Side-chain recognition at a helical site on an HD superfamily hydrolase

A surface that mixes oily and charged groups poses a double problem: a partner must cover the hydrocarbon without stranding a charge away from water. The site studied here, on an HD superfamily hydrolase from Bacillota, was of this kind, with aromatic and aliphatic side chains lying among arginines and glutamates. All structures were computed and all effects came from comparing predicted interfaces, so nothing was measured.

Target sequence: MKRVELLINDEFYTEYMRRNHEEELEPKFCQHDFQHHLNVARIAYILILEQNLLAYFVKESGLSGKLAGKEVIYAAGLLHDIGKWQEYRTGIDHASFGSRLAREILPRAHFNPLEIDLISRAVYEHRNIRQDMSFLGERLHRADNLSRVCRNCEYNEQCPKFKNKELTISNFEY

Starting minibinder, 76 residues: QSISPSERLKMMDIILEMVYEYRQQGKLKELTPEIVFKAVVERLGLSITDDDDVDDYKADIRDILEMALDSDDDDN

The two are predicted to dock like this:
């Protein structure tokens, strides 16, 4: 995945990931580090493969092939929390801001306008599940929740997602 | 005439700080592109040489302010 490699080595991607780390030096909840982003990307891809829907996604989205489909899915996962550092600073929704940051990064990794629209929409949607979510946005949201390891987390009683039963101790299917 | 990605990041940091400060004071509606432009020029030590450069900076400032203030996506 050459374009995914360009993405994760982009100087602004790296800087935003560094800022996420700085804002999370005193962890209250789950970390939003590179491993989290990679886990979400992998799980989103696995969900699509398990449903035998990669070819469908490629065709219905107008993508050039299965490699482009894989790169789009991974890019969405790797970018989904890229704006989290600014939410700590300003309270602005990281999905909305991160969607805009993704649009600035993705051209440098040679993603085309169609692919950028798919990825940025999915990044925006990952924080708000709805009946009319995009194919990728719905799976990105599910992958984000499925990626979390609550088994030994000391903040479970304080976690809004754990209290709301969005996350559970047995959330390790992937 | 495009502003470099590195300079855009510096402008974004300034704007986000100003958004936070104005929100804390209940003055967020008073934060205009003109106020931001003056702060950017001062903090970055810019020398404005022609009107096209001024327009490029103001366009980027409006875009960044919209990113920071809009809770909805542009494709609403």
């Amino acid at each position: 995945m050459k374009r995914v490699e360009l993405l994760i080595n982009d100087e602004f991607y790296t800087e935003y990931m560094r800022r996420n780390h700085e804002e999370e030096l005193e962890p209250k909840f789950c970390q939003h580090d590179f491993q989290h982003h990679l886990n979400v990307a992998r799980i989103a891809y696995i969900l699509i493969l398990e449903q035998n829907l990669l070819a469908y996604f490629v065709k219905e989205s107008g993508l050039s092939g299965k490699l482009a489909g894989k790169e789009v899915i991974y890019a969405a996962g790797l970018l989904h929390d890229i704006g989290k550092w600014q939410e700590y600073r300003t309270g602005i929704d990281h999905a909305s801001f991160g969607s805009r940051l993704a649009r600035e990064i993705l051209p440098r990794a040679h993603f085309n306008p169609l692919e950028i629209d798919l990825i940025s929409r999915a990044v925006y949607e990952h924080r708000n599940i709805r009946q009319d979510m995009s194919f990728l946005g719905e799976r990105l949201h599910r992958a984000d929740n499925l990626s979390r390891v609550c088994r030994n987390c000391e903040y479970n009683e304080q976690c809004p997602k754990f209290k709301n039963k969005e996350l559970t101790i047995s959330n390790f299917e992937y | 005439q495009s502003i470099s990605p590195s300079e855009r990041l510096k402008m974004m940091d300034i704007i986000l700080e100003m958004v936070y400060e104005y929100r804390q004071q209940g003055k967020l509606k008073e934060l205009t592109p003109e106020i931001v432009f003056k702060a950017v020029v001062e903090r970055l030590g810019l020398s404005i040489t022609d009107d096209d450069d001024v327009d490029d900076y103001k366009a980027d400032i409006r875009d960044i302010l919209e990113m920071a203030l809009d809770s909805d996506d542009d494709d609403n």

The binder approached through its first and third helices. On helix 1, P5, L9, M12, L16 and Y20 lay along a strip that included target F12, Y16, W85, T90, F97 and L101, while binder R8 and D13 paired with target E104 and R19. On helix 3, M67 rested against target F97 and R100. This design was the first lead, and each mutant was made from the current lead and compared with it.

(1) The binder with D51T was predicted to bind about as avidly as the current lead. Neither side chain at this helix 3 position kept in touch with the target, so removing the charge had little to act on. The replacement was not retained.

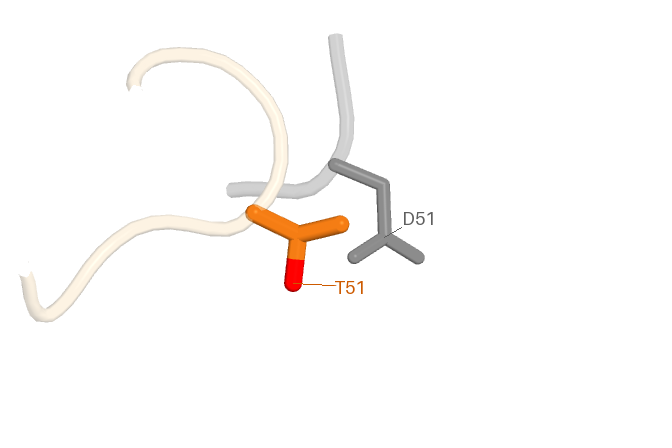
D51T, with no target residue near enough to draw; in close-ups the old side chain is gray, the new one orange and target residues blue. Each close-up shows one of several predicted models, with close polar atoms joined by dashes; the description keeps to bonds found in a majority of the models.

(2) The binder bearing D75Q engaged the target more tightly in the prediction. Near the end of helix 3, the aspartate had made no lasting contact. Glutamine hydrogen-bonded to the backbone of target G91 and D93 and lay against target I92, which binder D72 now also touched. A longer, neutral amide that can donate hydrogen bonds plausibly suited this acid-bearing loop better than a carboxylate. This mutant became the current lead.

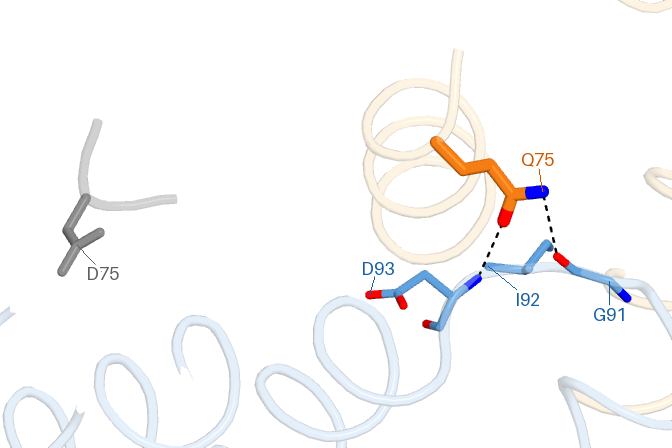
D75Q beside target G91, I92 and D93, with the old binder laid onto the new pose.

(3) M67Y/S71P, when placed in the current lead, shifted predicted binding very unfavorably. Binder M67 had covered target F97 and R100, while binder S71 had met target S96 and F97 and hydrogen-bonded to the latter's backbone. The mutant could not be placed reliably, so its contacts were unknown. Proline may have disrupted helix 3, or tyrosine may have been too bulky. Both were discarded.

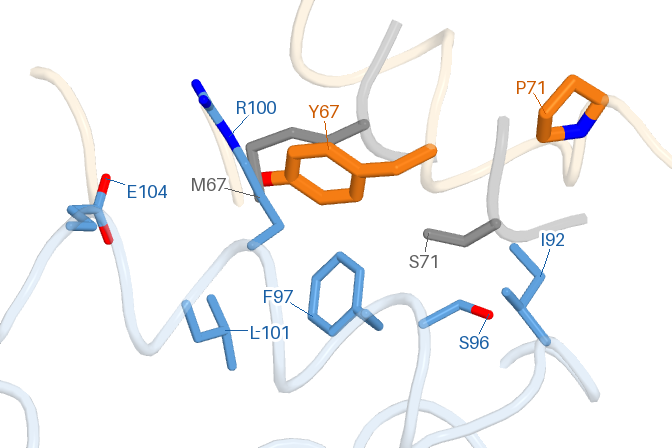
M67Y/S71P with target I92, S96, F97, R100, L101 and E104.

(4) Applied to the current lead, L9F/M12R was computed to be roughly binding-neutral. On helix 1, phenylalanine kept the leucine's contacts with target F12, Y16 and R19 and added E15. Arginine preserved the methionine's contacts with target F97 and L101 and formed a salt bridge to E104, but came near the like charge of R100. These gains and costs may have cancelled, and the lead stood.

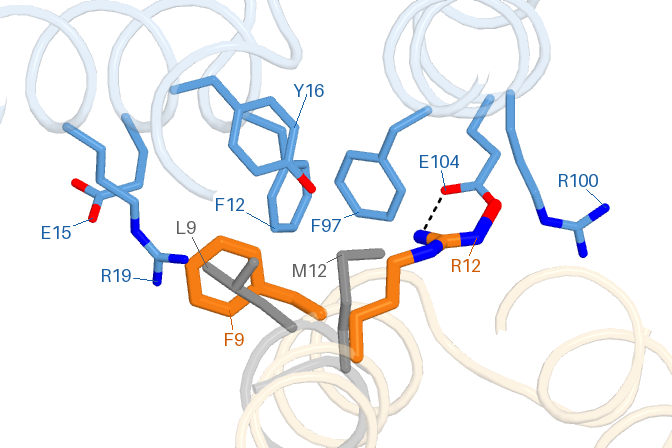
L9F/M12R among target F12, E15, Y16, R19, F97, R100 and E104.

(5) The binder with M12N/M67Y was expected to bind far less avidly. Asparagine traded nonpolar contact with target F97 and L101 for a hydrogen bond to E104. Tyrosine left target F97 and R100 for S96, and the binder settled in a different position. Losing both methionines from target F97 was a likely cause, though their shares could not be separated. The pair was dropped.

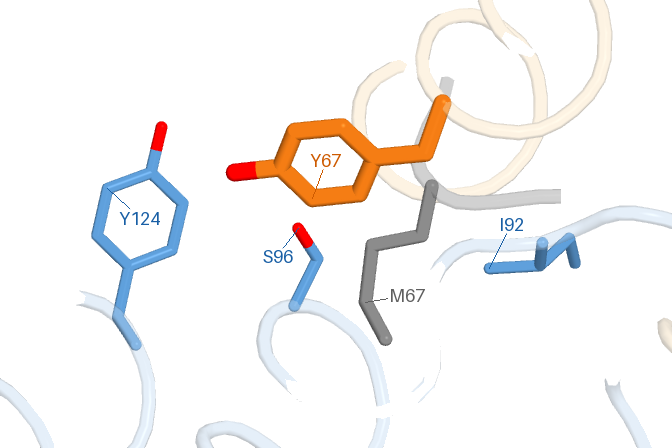
M67Y near target I92, S96 and Y124, with the old binder laid onto the new pose.

(6) The binder bearing S6T was modelled as engaging the target about as tightly as the current lead. Serine and threonine alike only grazed target F12 from helix 1, so the extra methyl group apparently buried little. Serine was kept.

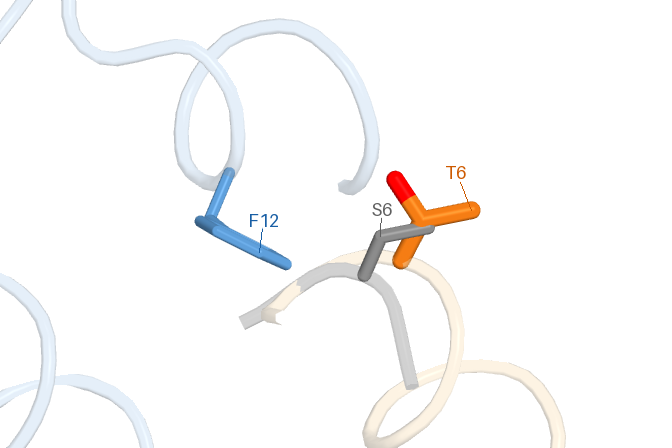
S6T next to target F12.

(7) L9A shifted predicted binding unfavorably. Leucine had spanned target F12, Y16 and R19, whereas alanine reached only R19. Neighboring contacts rearranged too, with binder M12 leaving target F97 for Y16. Since phenylalanine had been tolerated here in mutant 4, the position seemed to need enough hydrocarbon to reach the target's aromatic rings. Leucine stayed.

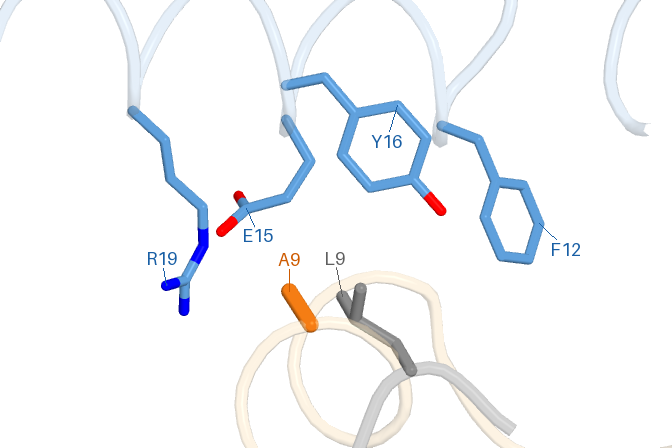
L9A facing target F12, E15, Y16 and R19.

(8) Applied to the current lead, P5F/N76Q favored binding in the model. Proline, early in helix 1, had touched only target F12, while phenylalanine extended over E11 and E15 as well. Binder R8 gained contact with target F12 and binder M12 with target Y16, although the bridge from binder D70 to target R100 was lost. Terminal residue 76 stayed clear of the target in both forms. The broad ring was therefore the likelier contributor, but it was never tested alone. Both replacements entered the lead.

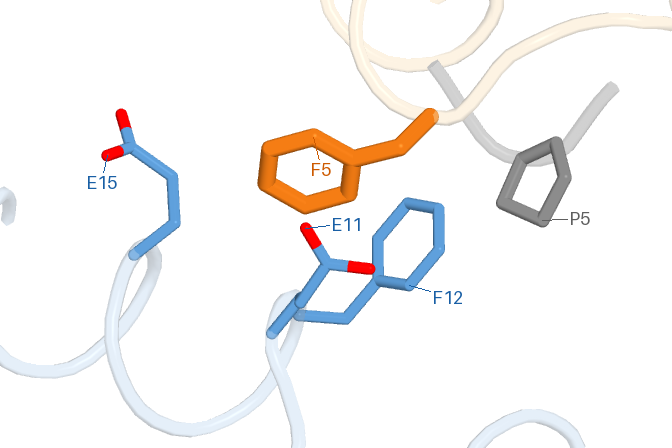
P5F against target E11, F12 and E15.

(9) The binder with D55Q was expected to bind about as avidly as the current lead. Unlike in mutant 2, this exchange of acid for amide on helix 3 found no partner on the target. It was not carried forward.

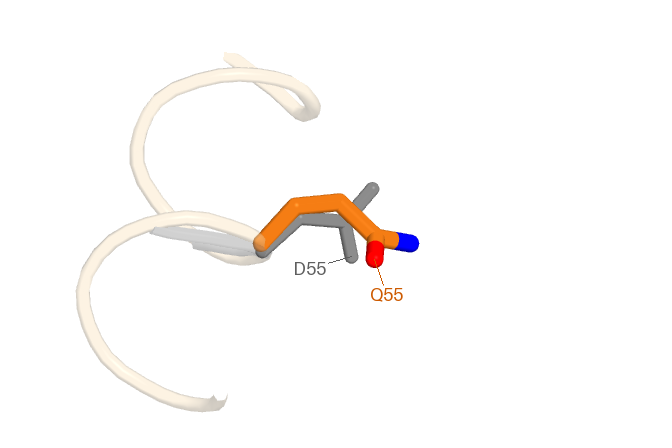
D55Q, with no target residue close enough to be shown.

(10) The binder bearing Y57H engaged the target, by prediction, about as tightly as the current lead. Neither ring made a persistent contact across the interface from this part of helix 3, and tyrosine remained.

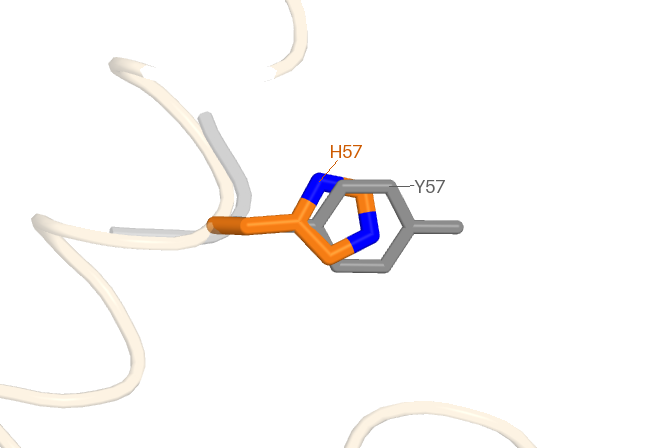
Y57H, with no target residue within drawing range.

(11) M12Q/M67N, when placed in the current lead, moved computed binding in the unfavorable direction. Binder M12 had by now nestled against target Y16, W85 and L101, but glutamine offered only a hydrogen bond to Y16. Binder M67 had covered target F97, R100 and L101, whereas asparagine kept R100 and hydrogen-bonded to E104. The new polar bonds apparently did not repay the lost nonpolar contact, and both methionines were retained.

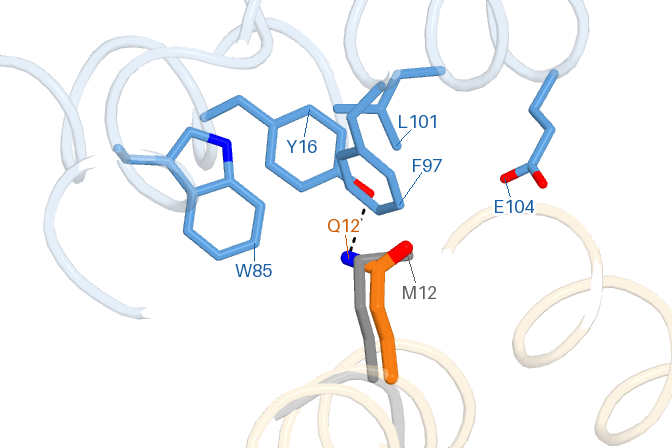
M12Q with target Y16, W85, F97, L101 and E104.

(12) L16F/M67F was predicted to disfavor binding strongly. At position 16 on helix 1, phenylalanine kept target F97 but exchanged W85 and T90 for Q86 and I92. At position 67 it met the same partners as methionine. Meanwhile binder M12 lost target L101, and binder S71 no longer rested on target S96 and F97. Rigid rings may have crowded out their neighbors, so being hydrophobic was seemingly not enough. The lead was unchanged.

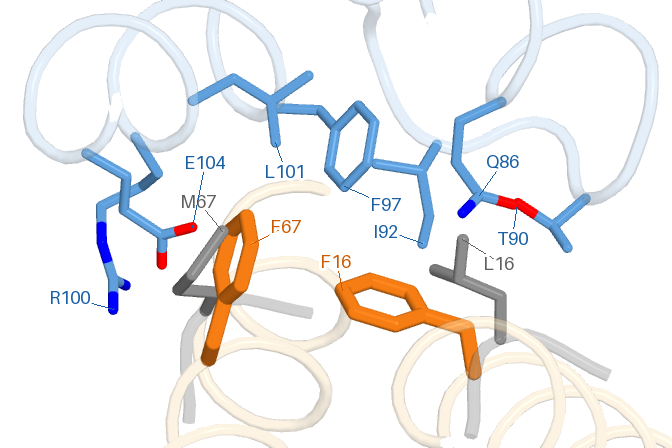
L16F/M67F among target Q86, T90, I92, F97, R100, L101 and E104.

(13) The binder with F5Y/D70E was computed to bind about as avidly as the current lead. Tyrosine stayed on target E11 and F12 and hydrogen-bonded to the E11 backbone, but gave up E15. On helix 3, glutamate made a salt bridge to target R100, which aspartate had only brushed. Such bonds at an exposed rim compete with water, which may explain the lack of net gain. Neither replacement was adopted.

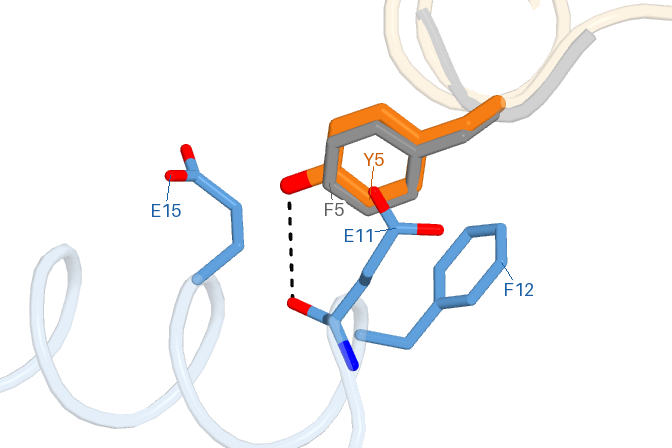
F5Y beside target E11, F12 and E15.

(14) The binder bearing D70Y was predicted to engage the target far less tightly. Tyrosine leaned on target R100, where aspartate had made only glancing contact, and binder M67 lost target L101. The ring may have disturbed the adjacent packing while removing a complementary charge, although the contacts only partly explained so large an effect. Aspartate was kept.

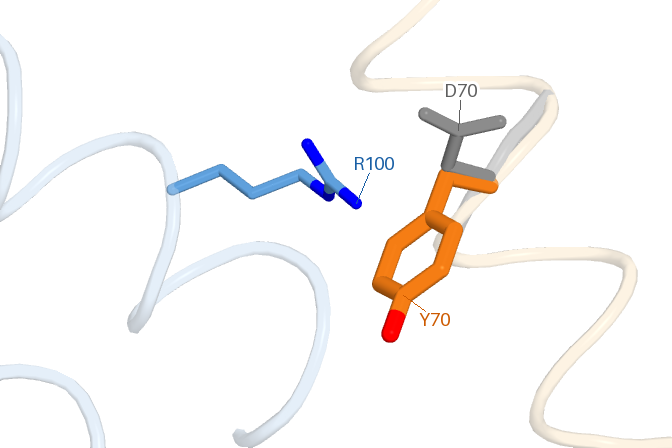
D70Y alongside target R100.

(15) R62M/D72V, when placed in the current lead, shifted modelled binding favorably. Both positions lay on helix 3. Residue 62 had no lasting target contact before or after, and residue 72 touched target I92 throughout. Valine is a more natural neighbor for isoleucine than a carboxylate is, but the unchanged contacts did not establish the cause. The pair was carried into the lead.

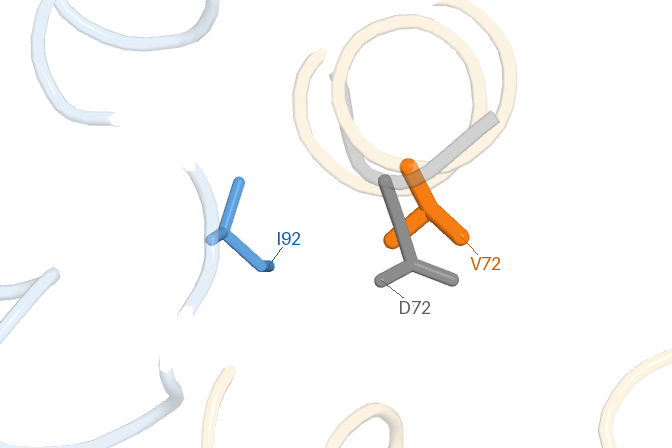
D72V against target I92.

(16) Applied to the current lead, Y20K/E34D was essentially neutral for predicted binding. Lysine took over the tyrosine's contact with target T90 and added a hydrogen bond to the R89 backbone, its methylene chain perhaps standing in for the ring. Residue 34, on helix 2, remained outside the interface. The pair was left out.

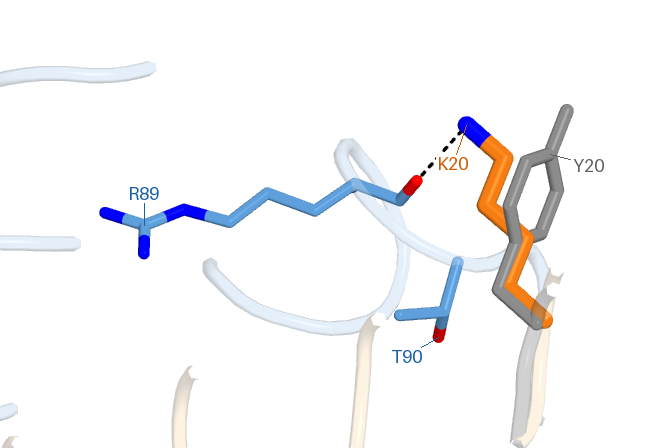
Y20K near target R89 and T90.

(17) The binder with D13E/D70S was expected to bind much less avidly. Binder D13 had bridged target R19 and R89, whereas glutamate kept only the R19 bridge and lay against W85. Serine lost the faint contact with target R100. The binder also moved, taking F5 off target E11 and E15. The longer acid may have altered the register of helix 1, but the lost charge at position 70 could also have mattered. Both aspartates stayed.

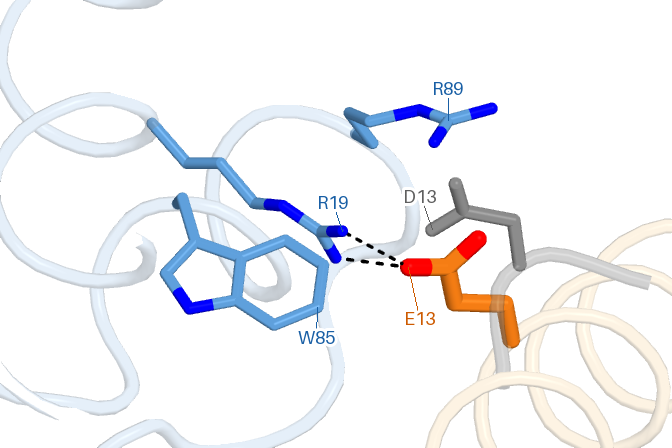
D13E with target R19, W85 and R89.

(18) The binder bearing M12W/D74V engaged the target far less tightly in the model. Tryptophan kept target L101 but turned from Y16 and W85 toward F12 and E104, hydrogen-bonding to the latter. Binder L16 lost target W85, and binder D13 lost its bridge to target R89. Near the end of helix 3, valine forfeited the aspartate's salt bridge to target R100 and its contact with Y124. Either crowding or the lost ion pair could have been responsible, and the mutant was set aside.

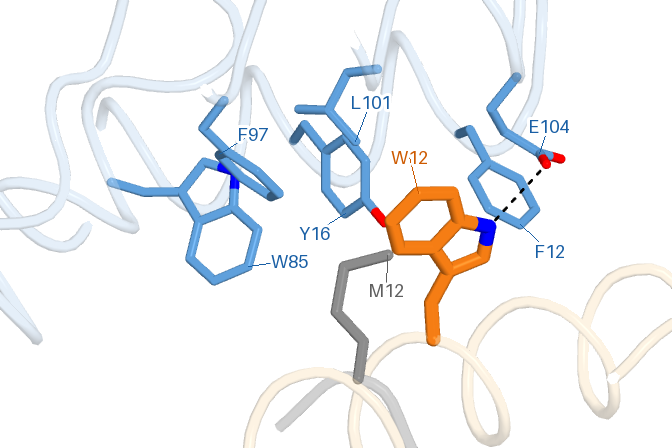
M12W among target F12, Y16, W85, F97, L101 and E104.

The best design overall was mutant 15, which carried P5F/R62M/D72V/D75Q/N76Q. It was predicted to bind far better than the starting binder, and its interface was modelled with confidence.

Final sequence: QSISFSERLKMMDIILEMVYEYRQQGKLKELTPEIVFKAVVERLGLSITDDDDVDDYKADIMDILEMALDSVDDQQ

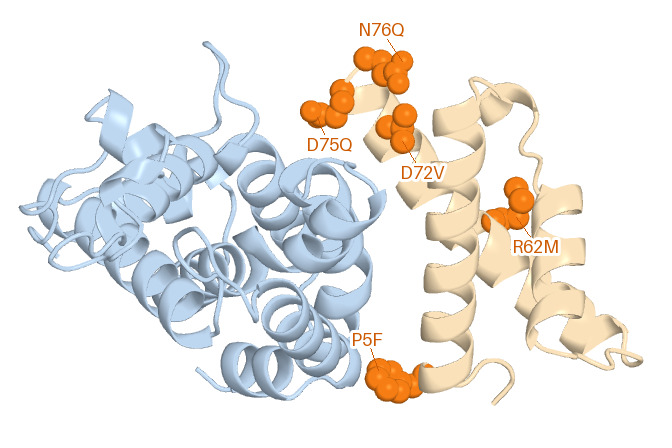
The whole final complex, with the target pale blue, the binder pale orange and side chains that differ from the start as orange spheres.

The predictions favored a closely fitted nonpolar center, with binder M12, L16 and M67 covering target Y16, W85, F97 and L101. Short amides or aromatic rings at these positions were disfavored, although always in double mutants. Arginine was tolerated at position 12 alongside L9F, with its long chain still on nonpolar surface. Around target F12, the models favored an aromatic ring at binder position 5 and a large hydrophobic side chain, rather than alanine, at position 9. At the target's I92 loop, they favored a neutral amide at binder position 75 and, less certainly, valine at 72.

Around this center, the favored design matched charges, with binder R8 on target E104, binder D13 between target R19 and R89, and binder D74 on target R100. It also kept a small, hydrogen-bonding serine at position 71 and an acid at 70. The predictions argued against tyrosine at 70 and probably against proline at 71, and offered little return for adding polar bonds at the expense of nonpolar fit.